# Substitutions in a nanobody against a bacterial Fe2OG dioxygenase domain-containing protein

Target, a bacterial Fe2OG dioxygenase domain-containing protein: MYYLMGISLEEKIKKNFNLENSFDQVIINEYEPGQGISNHIDCVSCFEDIIISVSLLSSCVMQFSKDREQQEILLQPRSLLLLSGEARYHWKHGIKAVKNDKWSDTIIPRKRRISITFRKIKE

Starting nanobody (both chains are numbered sequentially): QVQLQESGGGLVQAGSSLRLACAATGSDAIIVFMGWYRQAPGKQRGMVAIIFISGVTLYADSVKGRFTISRDNAKNTVYLQMNSLKPEDTATYYCHAFVLPEEGGKYESGNYWGQGTQVTVSS

All structures and binding effects described here were computed rather than measured.

## Trial 1: S54V and L58R

Swapping in S54V and L58R left the nanobody a weaker predicted binder than the starting design, the first running best. In CDR2, Ser54 had rested against target Ser79 and Leu80, and Leu58 against target Phe17 and Leu19. The variant could not be placed reliably. A charge among those nonpolar residues was a plausible cost, although neither substitution was tested alone.

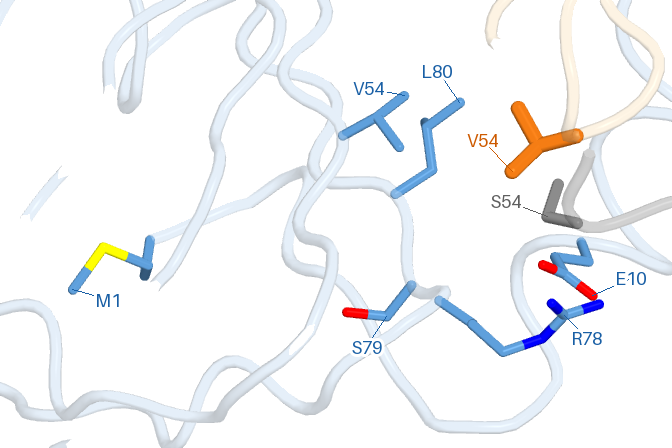
S54V near target Arg78, Ser79 and Leu80, with the old side chain gray, the new one orange and target residues blue. The close-ups each come from a single predicted structure, whose polar contacts are dashed; the description keeps to bonds found in a majority of the models.

## Trial 2: V32S and T57D

V32S with T57D rendered the binder less potent in the predictions. Val32 in CDR1 had packed against target Val54, Ile116 and Phe118, while Thr57 in CDR2 had no consistent partner. No dependable binding mode emerged. A small, polar serine may have covered that hydrophobic patch poorly.

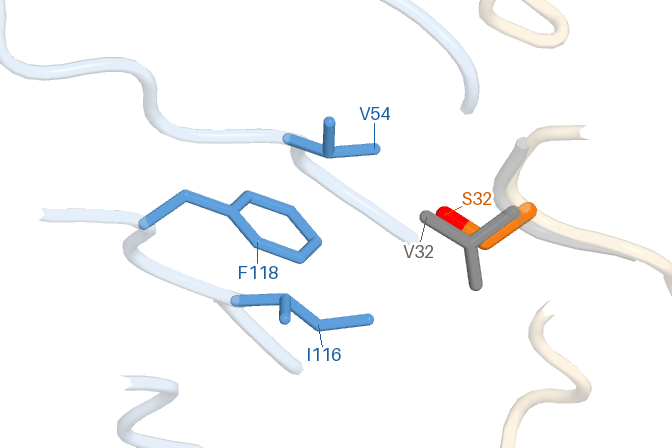
V32S, overlaid on the earlier pose, with target Val54, Ile116 and Phe118.

## Trial 3: F52I

The modelled grip of the F52I variant loosened. The binder's Phe52, in CDR2, had lain against target Ile52 and Leu80, and without it the pose was uncertain. Since isoleucine is also hydrophobic, the ring's size or flat shape probably mattered.

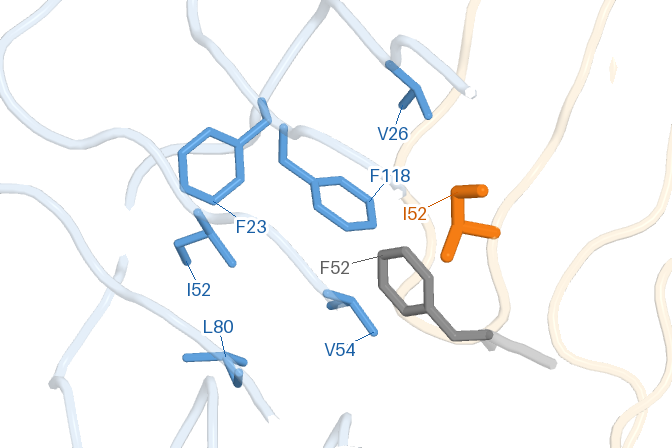
F52I among target Ile52, Val54, Leu80 and Phe118.

## Trial 4: V32W and Y59S

Introducing V32W and Y59S weakened predicted binding, and the variant found no settled position. Tryptophan may have been too bulky for Val32's place against target Val54, Ile116 and Phe118. Tyr59 in CDR2 had only grazed target Asn16 and Phe17, but its loss could also have contributed.

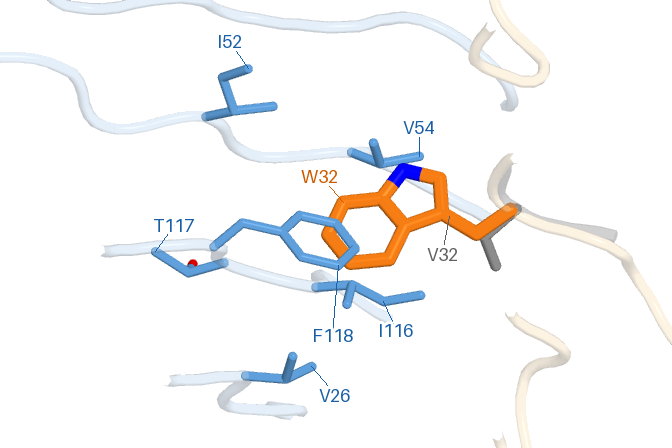
V32W, overlaid on the earlier pose, with target Val54, Ile116 and Phe118.

## Trial 5: V32I and S54I

Together, V32I and S54I made the binder less potent by prediction, leaving its placement unclear. Both enlarged side chains that already touched the target, Val32 at the Phe118 patch and Ser54 beside target Leu80. Extra hydrophobic bulk helps only where there is room, and one or both sites may have lacked it.

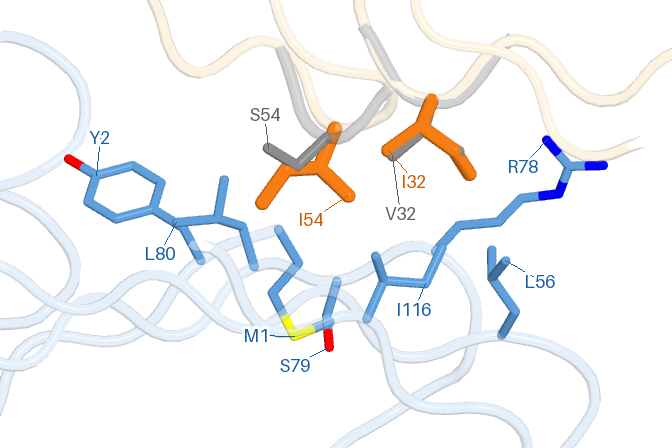
S54I and V32I, overlaid on the earlier pose, with target Ser79, Leu80 and Ile116.

## Trial 6: F52W and Y59W

With F52W and Y59W, the computed grip on the target slackened. Larger rings replaced Phe52, which had packed on target Ile52 and Leu80, and the lightly engaged Tyr59. The new contacts could not be established. Alongside F52I, this suggested a close fit around phenylalanine, though Y59W may have been responsible.

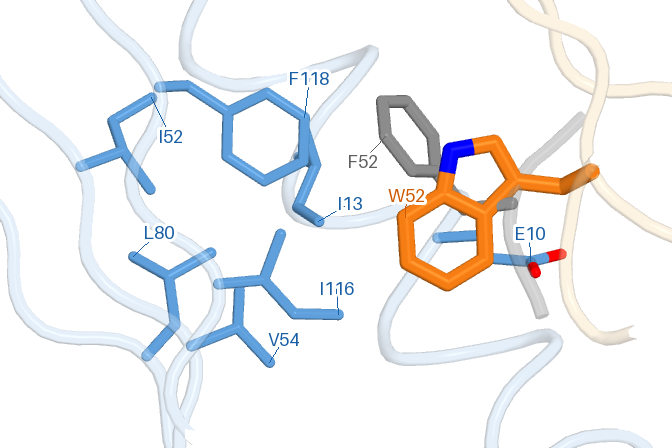
F52W among target Ile52, Val54, Leu80 and Phe118.

## Trial 7: Y59M

Swapping in Y59M alone gave a weaker predicted binder with no trustworthy pose. Tyr59's faint contact with target Asn16 and Phe17 did not explain why a flexible, nonpolar replacement fared worse.

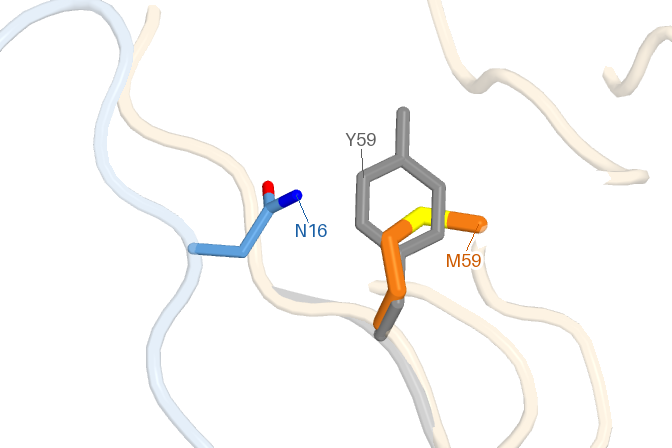
Y59M, overlaid on the earlier pose, beside target Asn16.

## Trial 8: I53A and S109R

I53A with S109R lowered the binder's expected potency and left its orientation unresolved. Ile53 in CDR2 had leaned on target Arg78, and Ser109 in CDR3 had brushed target Ile28. Alanine may have given up useful packing, or arginine may have suited its nonpolar neighbor poorly.

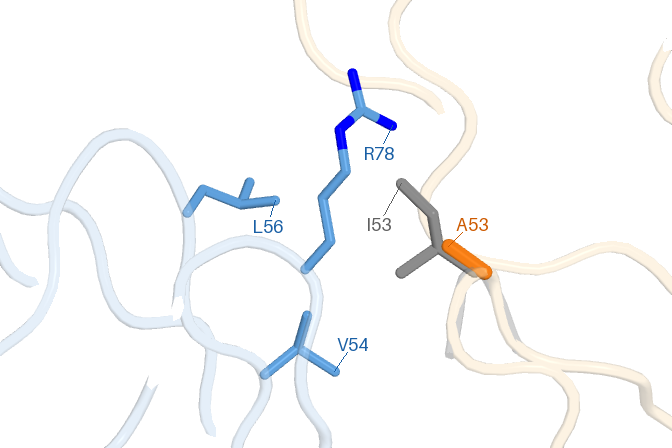
I53A, overlaid on the earlier pose, with target Val54, Leu56 and Arg78.

## Trial 9: S54K and T57K

The predicted hold of the variant carrying S54K and T57K loosened, with no reliable complex. Ser54 had sat against target Ser79 and Leu80, while Thr57 had made no lasting contact. Two long, positive side chains may have been awkward in a loop so near target Arg78.

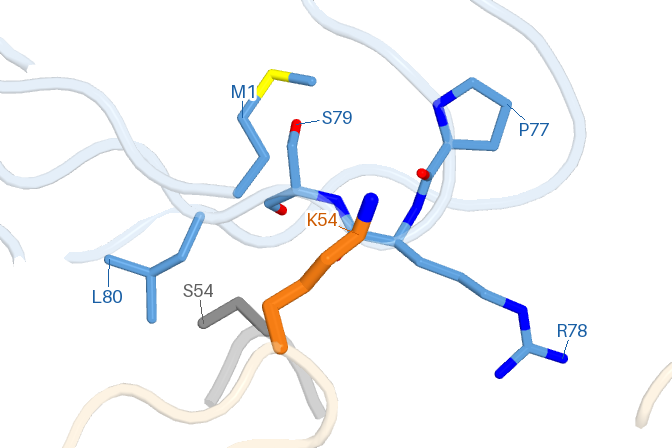
S54K, overlaid on the earlier pose, with target Arg78, Ser79 and Leu80.

## Trial 10: I53M

Putting in I53M left the nanobody a poorer binder in the model, without a well-defined pose. Methionine kept the nonpolar character but lacked isoleucine's branch next to the backbone. That stiffer shape may have supported the packing against target Arg78.

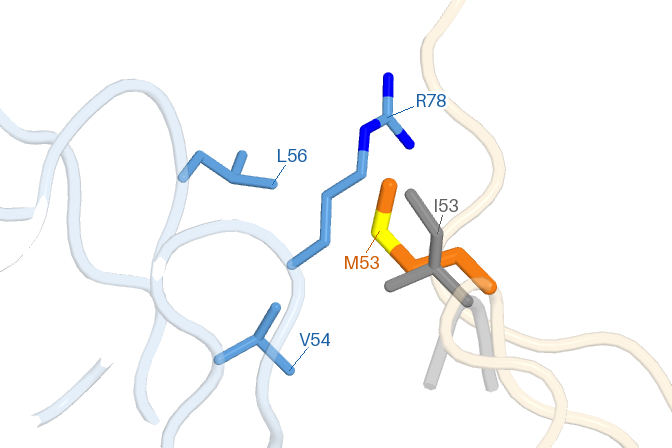
I53M near target Val54, Leu56 and Arg78.

## Trial 11: I53E

I53E rendered the binder less potent, as computed. Glutamate could in principle pair with target Arg78, but no credible pose supported a salt bridge. Ile53 probably served as a shaped, nonpolar surface, which an opposite charge could not replace.

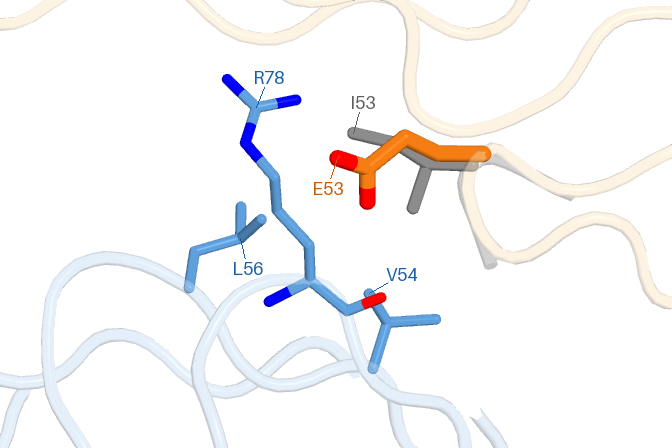
I53E, overlaid on the earlier pose, with target Val54, Leu56 and Arg78.

## Trial 12: S54E and Y59N

The modelled grip weakened with S54E and Y59N, and the binding mode was uncertain. Glutamate may have crowded Ser54's site at target Ser79 and Leu80. Asparagine offered hydrogen-bonding groups where Tyr59 had skimmed target Asn16 and Phe17, but its separate effect remained unknown.

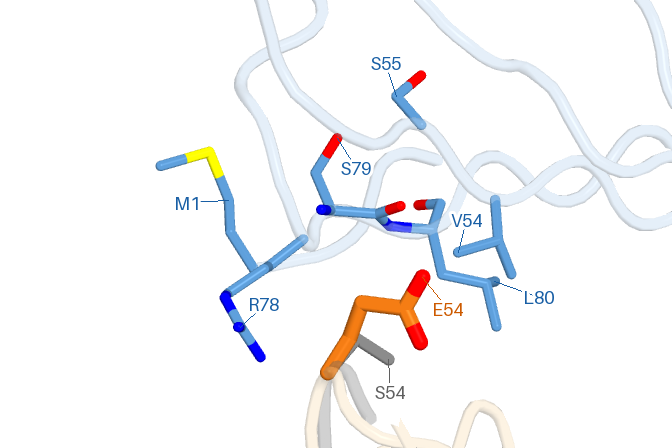
S54E, overlaid on the earlier pose, with target Arg78, Ser79 and Leu80.

## Trial 13: V32M and S54N

Swapping in V32M and S54N produced a weaker predicted binder that could not be positioned with confidence. Val32's packing at target Phe118 and Ser54's at target Leu80 may both have depended on compact side chains. Every replacement at these positions had come with a second substitution, so that inference stayed tentative.

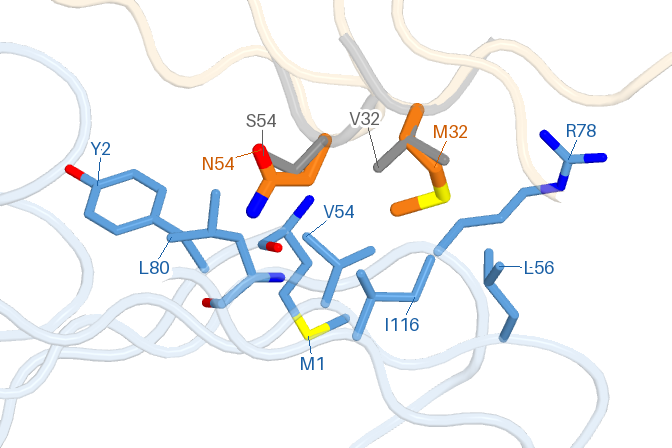
V32M and S54N, overlaid on the earlier pose, with target Val54, Leu80 and Ile116.

## Trial 14: F98L and V99T

F98L with V99T rendered the binder more potent in the predictions, and this variant became the running best. In CDR3, Phe98 had packed on target Val26 and Phe118, whereas Leu98 kept only Phe118. Neither Val99 nor Thr99 engaged the target steadily, and framework Asp61 lost its hydrogen bond to target Asn18. These contacts did not account for the gain, and neither substitution could be credited alone.

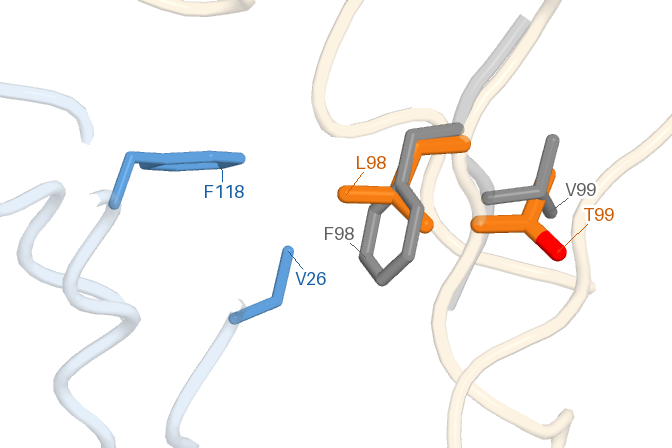
F98L and V99T with target Val26 and Phe118.

## Trial 15: F33N and E108Q

The predicted grip tightened greatly with F33N and E108Q, and both were carried forward. Phe33 in CDR1 had packed on target Phe118, which Asn33 barely reached. Gln108 in CDR3, like the glutamate before it, only brushed target Ile28.

The gains appeared elsewhere. The binder's Ile30 now packed on target Leu56, while its Glu102 formed a salt bridge, and its Gly105 a backbone hydrogen bond, with target Arg112. Removing a ring, a charge or both may have let the loops settle differently.

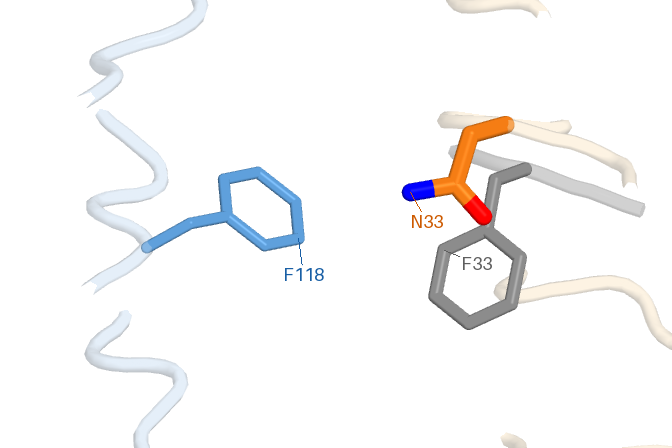
F33N beside target Phe118.

## Trial 16: L98F and G105S

Swapping L98F and G105S into the running best left a much weaker predicted binder with no dependable pose. Leu98 had packed on target Phe118, and Gly105's backbone had bonded to target Arg112. The restored ring may have crowded the interface, or serine may have disfavored a loop conformation open to glycine.

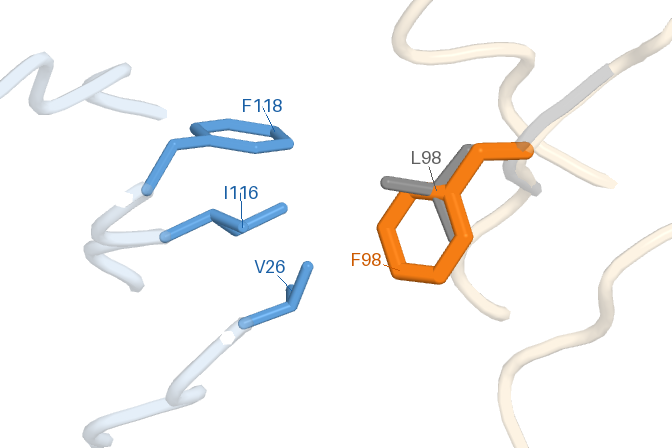
L98F, overlaid on the earlier pose, with target Val26, Ile116 and Phe118.

## Trial 17: Y59D

Y59D made the binder more potent by prediction and joined the running best. Tyr59 had been making only glancing contact with target Phe17. Asp59 hydrogen-bonded to target Asn16 and paired backbone to backbone with target Phe17 and Leu19. Framework Met47 also gained packing on target Ser22, and the binder's Leu58 on target Ile52.

A short hydrogen-bond acceptor may have helped CDR2 lie along this target strand. Serine and asparagine had appeared here in losing variants, but only in pairs and on the starting design, so they could not show whether the charge was essential.

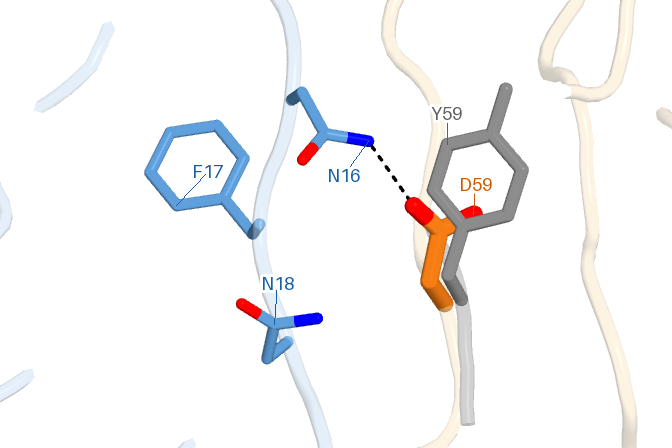
Y59D with target Asn16, Phe17 and Asn18.

## Trial 18: I53L

The computed grip of the I53L variant loosened sharply, and its position on the target became uncertain. The binder's Ile53 had packed against target Leu56 and Arg78. Leucine is the same size but branches farther from the backbone, so shape again seemed to matter, as with methionine.

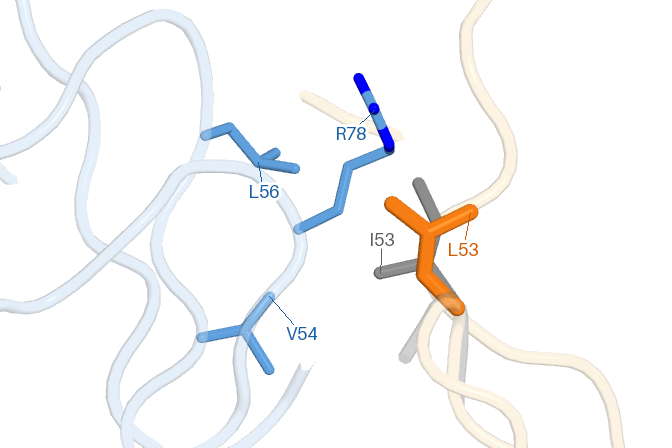
I53L, overlaid on the earlier pose, with target Val54, Leu56 and Arg78.

## The final design

The best design overall came from trial 17 and carried F33N, Y59D, F98L, V99T and E108Q. It was predicted to bind far better than the start, with a confidently modelled interface.

Final sequence: QVQLQESGGGLVQAGSSLRLACAATGSDAIIVNMGWYRQAPGKQRGMVAIIFISGVTLDADSVKGRFTISRDNAKNTVYLQMNSLKPEDTATYYCHALTLPEEGGKYQSGNYWGQGTQVTVSS

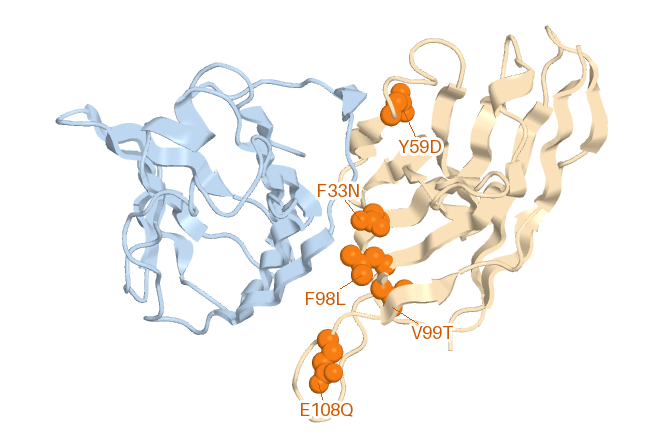
The whole final complex, with the target pale blue, the binder pale orange and side chains that differ from the start as orange spheres.

## What the predictions favored

The predictions favored well-fitted nonpolar side chains over the target's hydrophobic strands. The binder's Phe52 covered target Ile52, Val54, Leu80 and Phe118, with Val32, Leu98 and Leu100 extending that cover across target Phe118, Ile116 and Ile28. Beside them, the binder's branched Ile53 met target Leu56 and Arg78, and its small Ser54 met target Ser79.

Polar contacts flanked this core. The binder's Thr57 and Asp59 hydrogen-bonded along the target from Lys15 to Leu19, with its nonpolar Leu58 packed between them. In CDR3, acidic Glu102 and the Gly105 backbone held target Arg112, while Tyr107 packed on target Leu57, Arg112 and Ile114.

The predictions disfavored replacing the binder's Phe52 or Ile53, even conservatively, and putting methionine at position 59. On the weaker evidence of paired substitutions, they also argued against altering Val32 or Gly105, enlarging Ser54, charging positions 57 and 58, or restoring the rings at 33 and 98.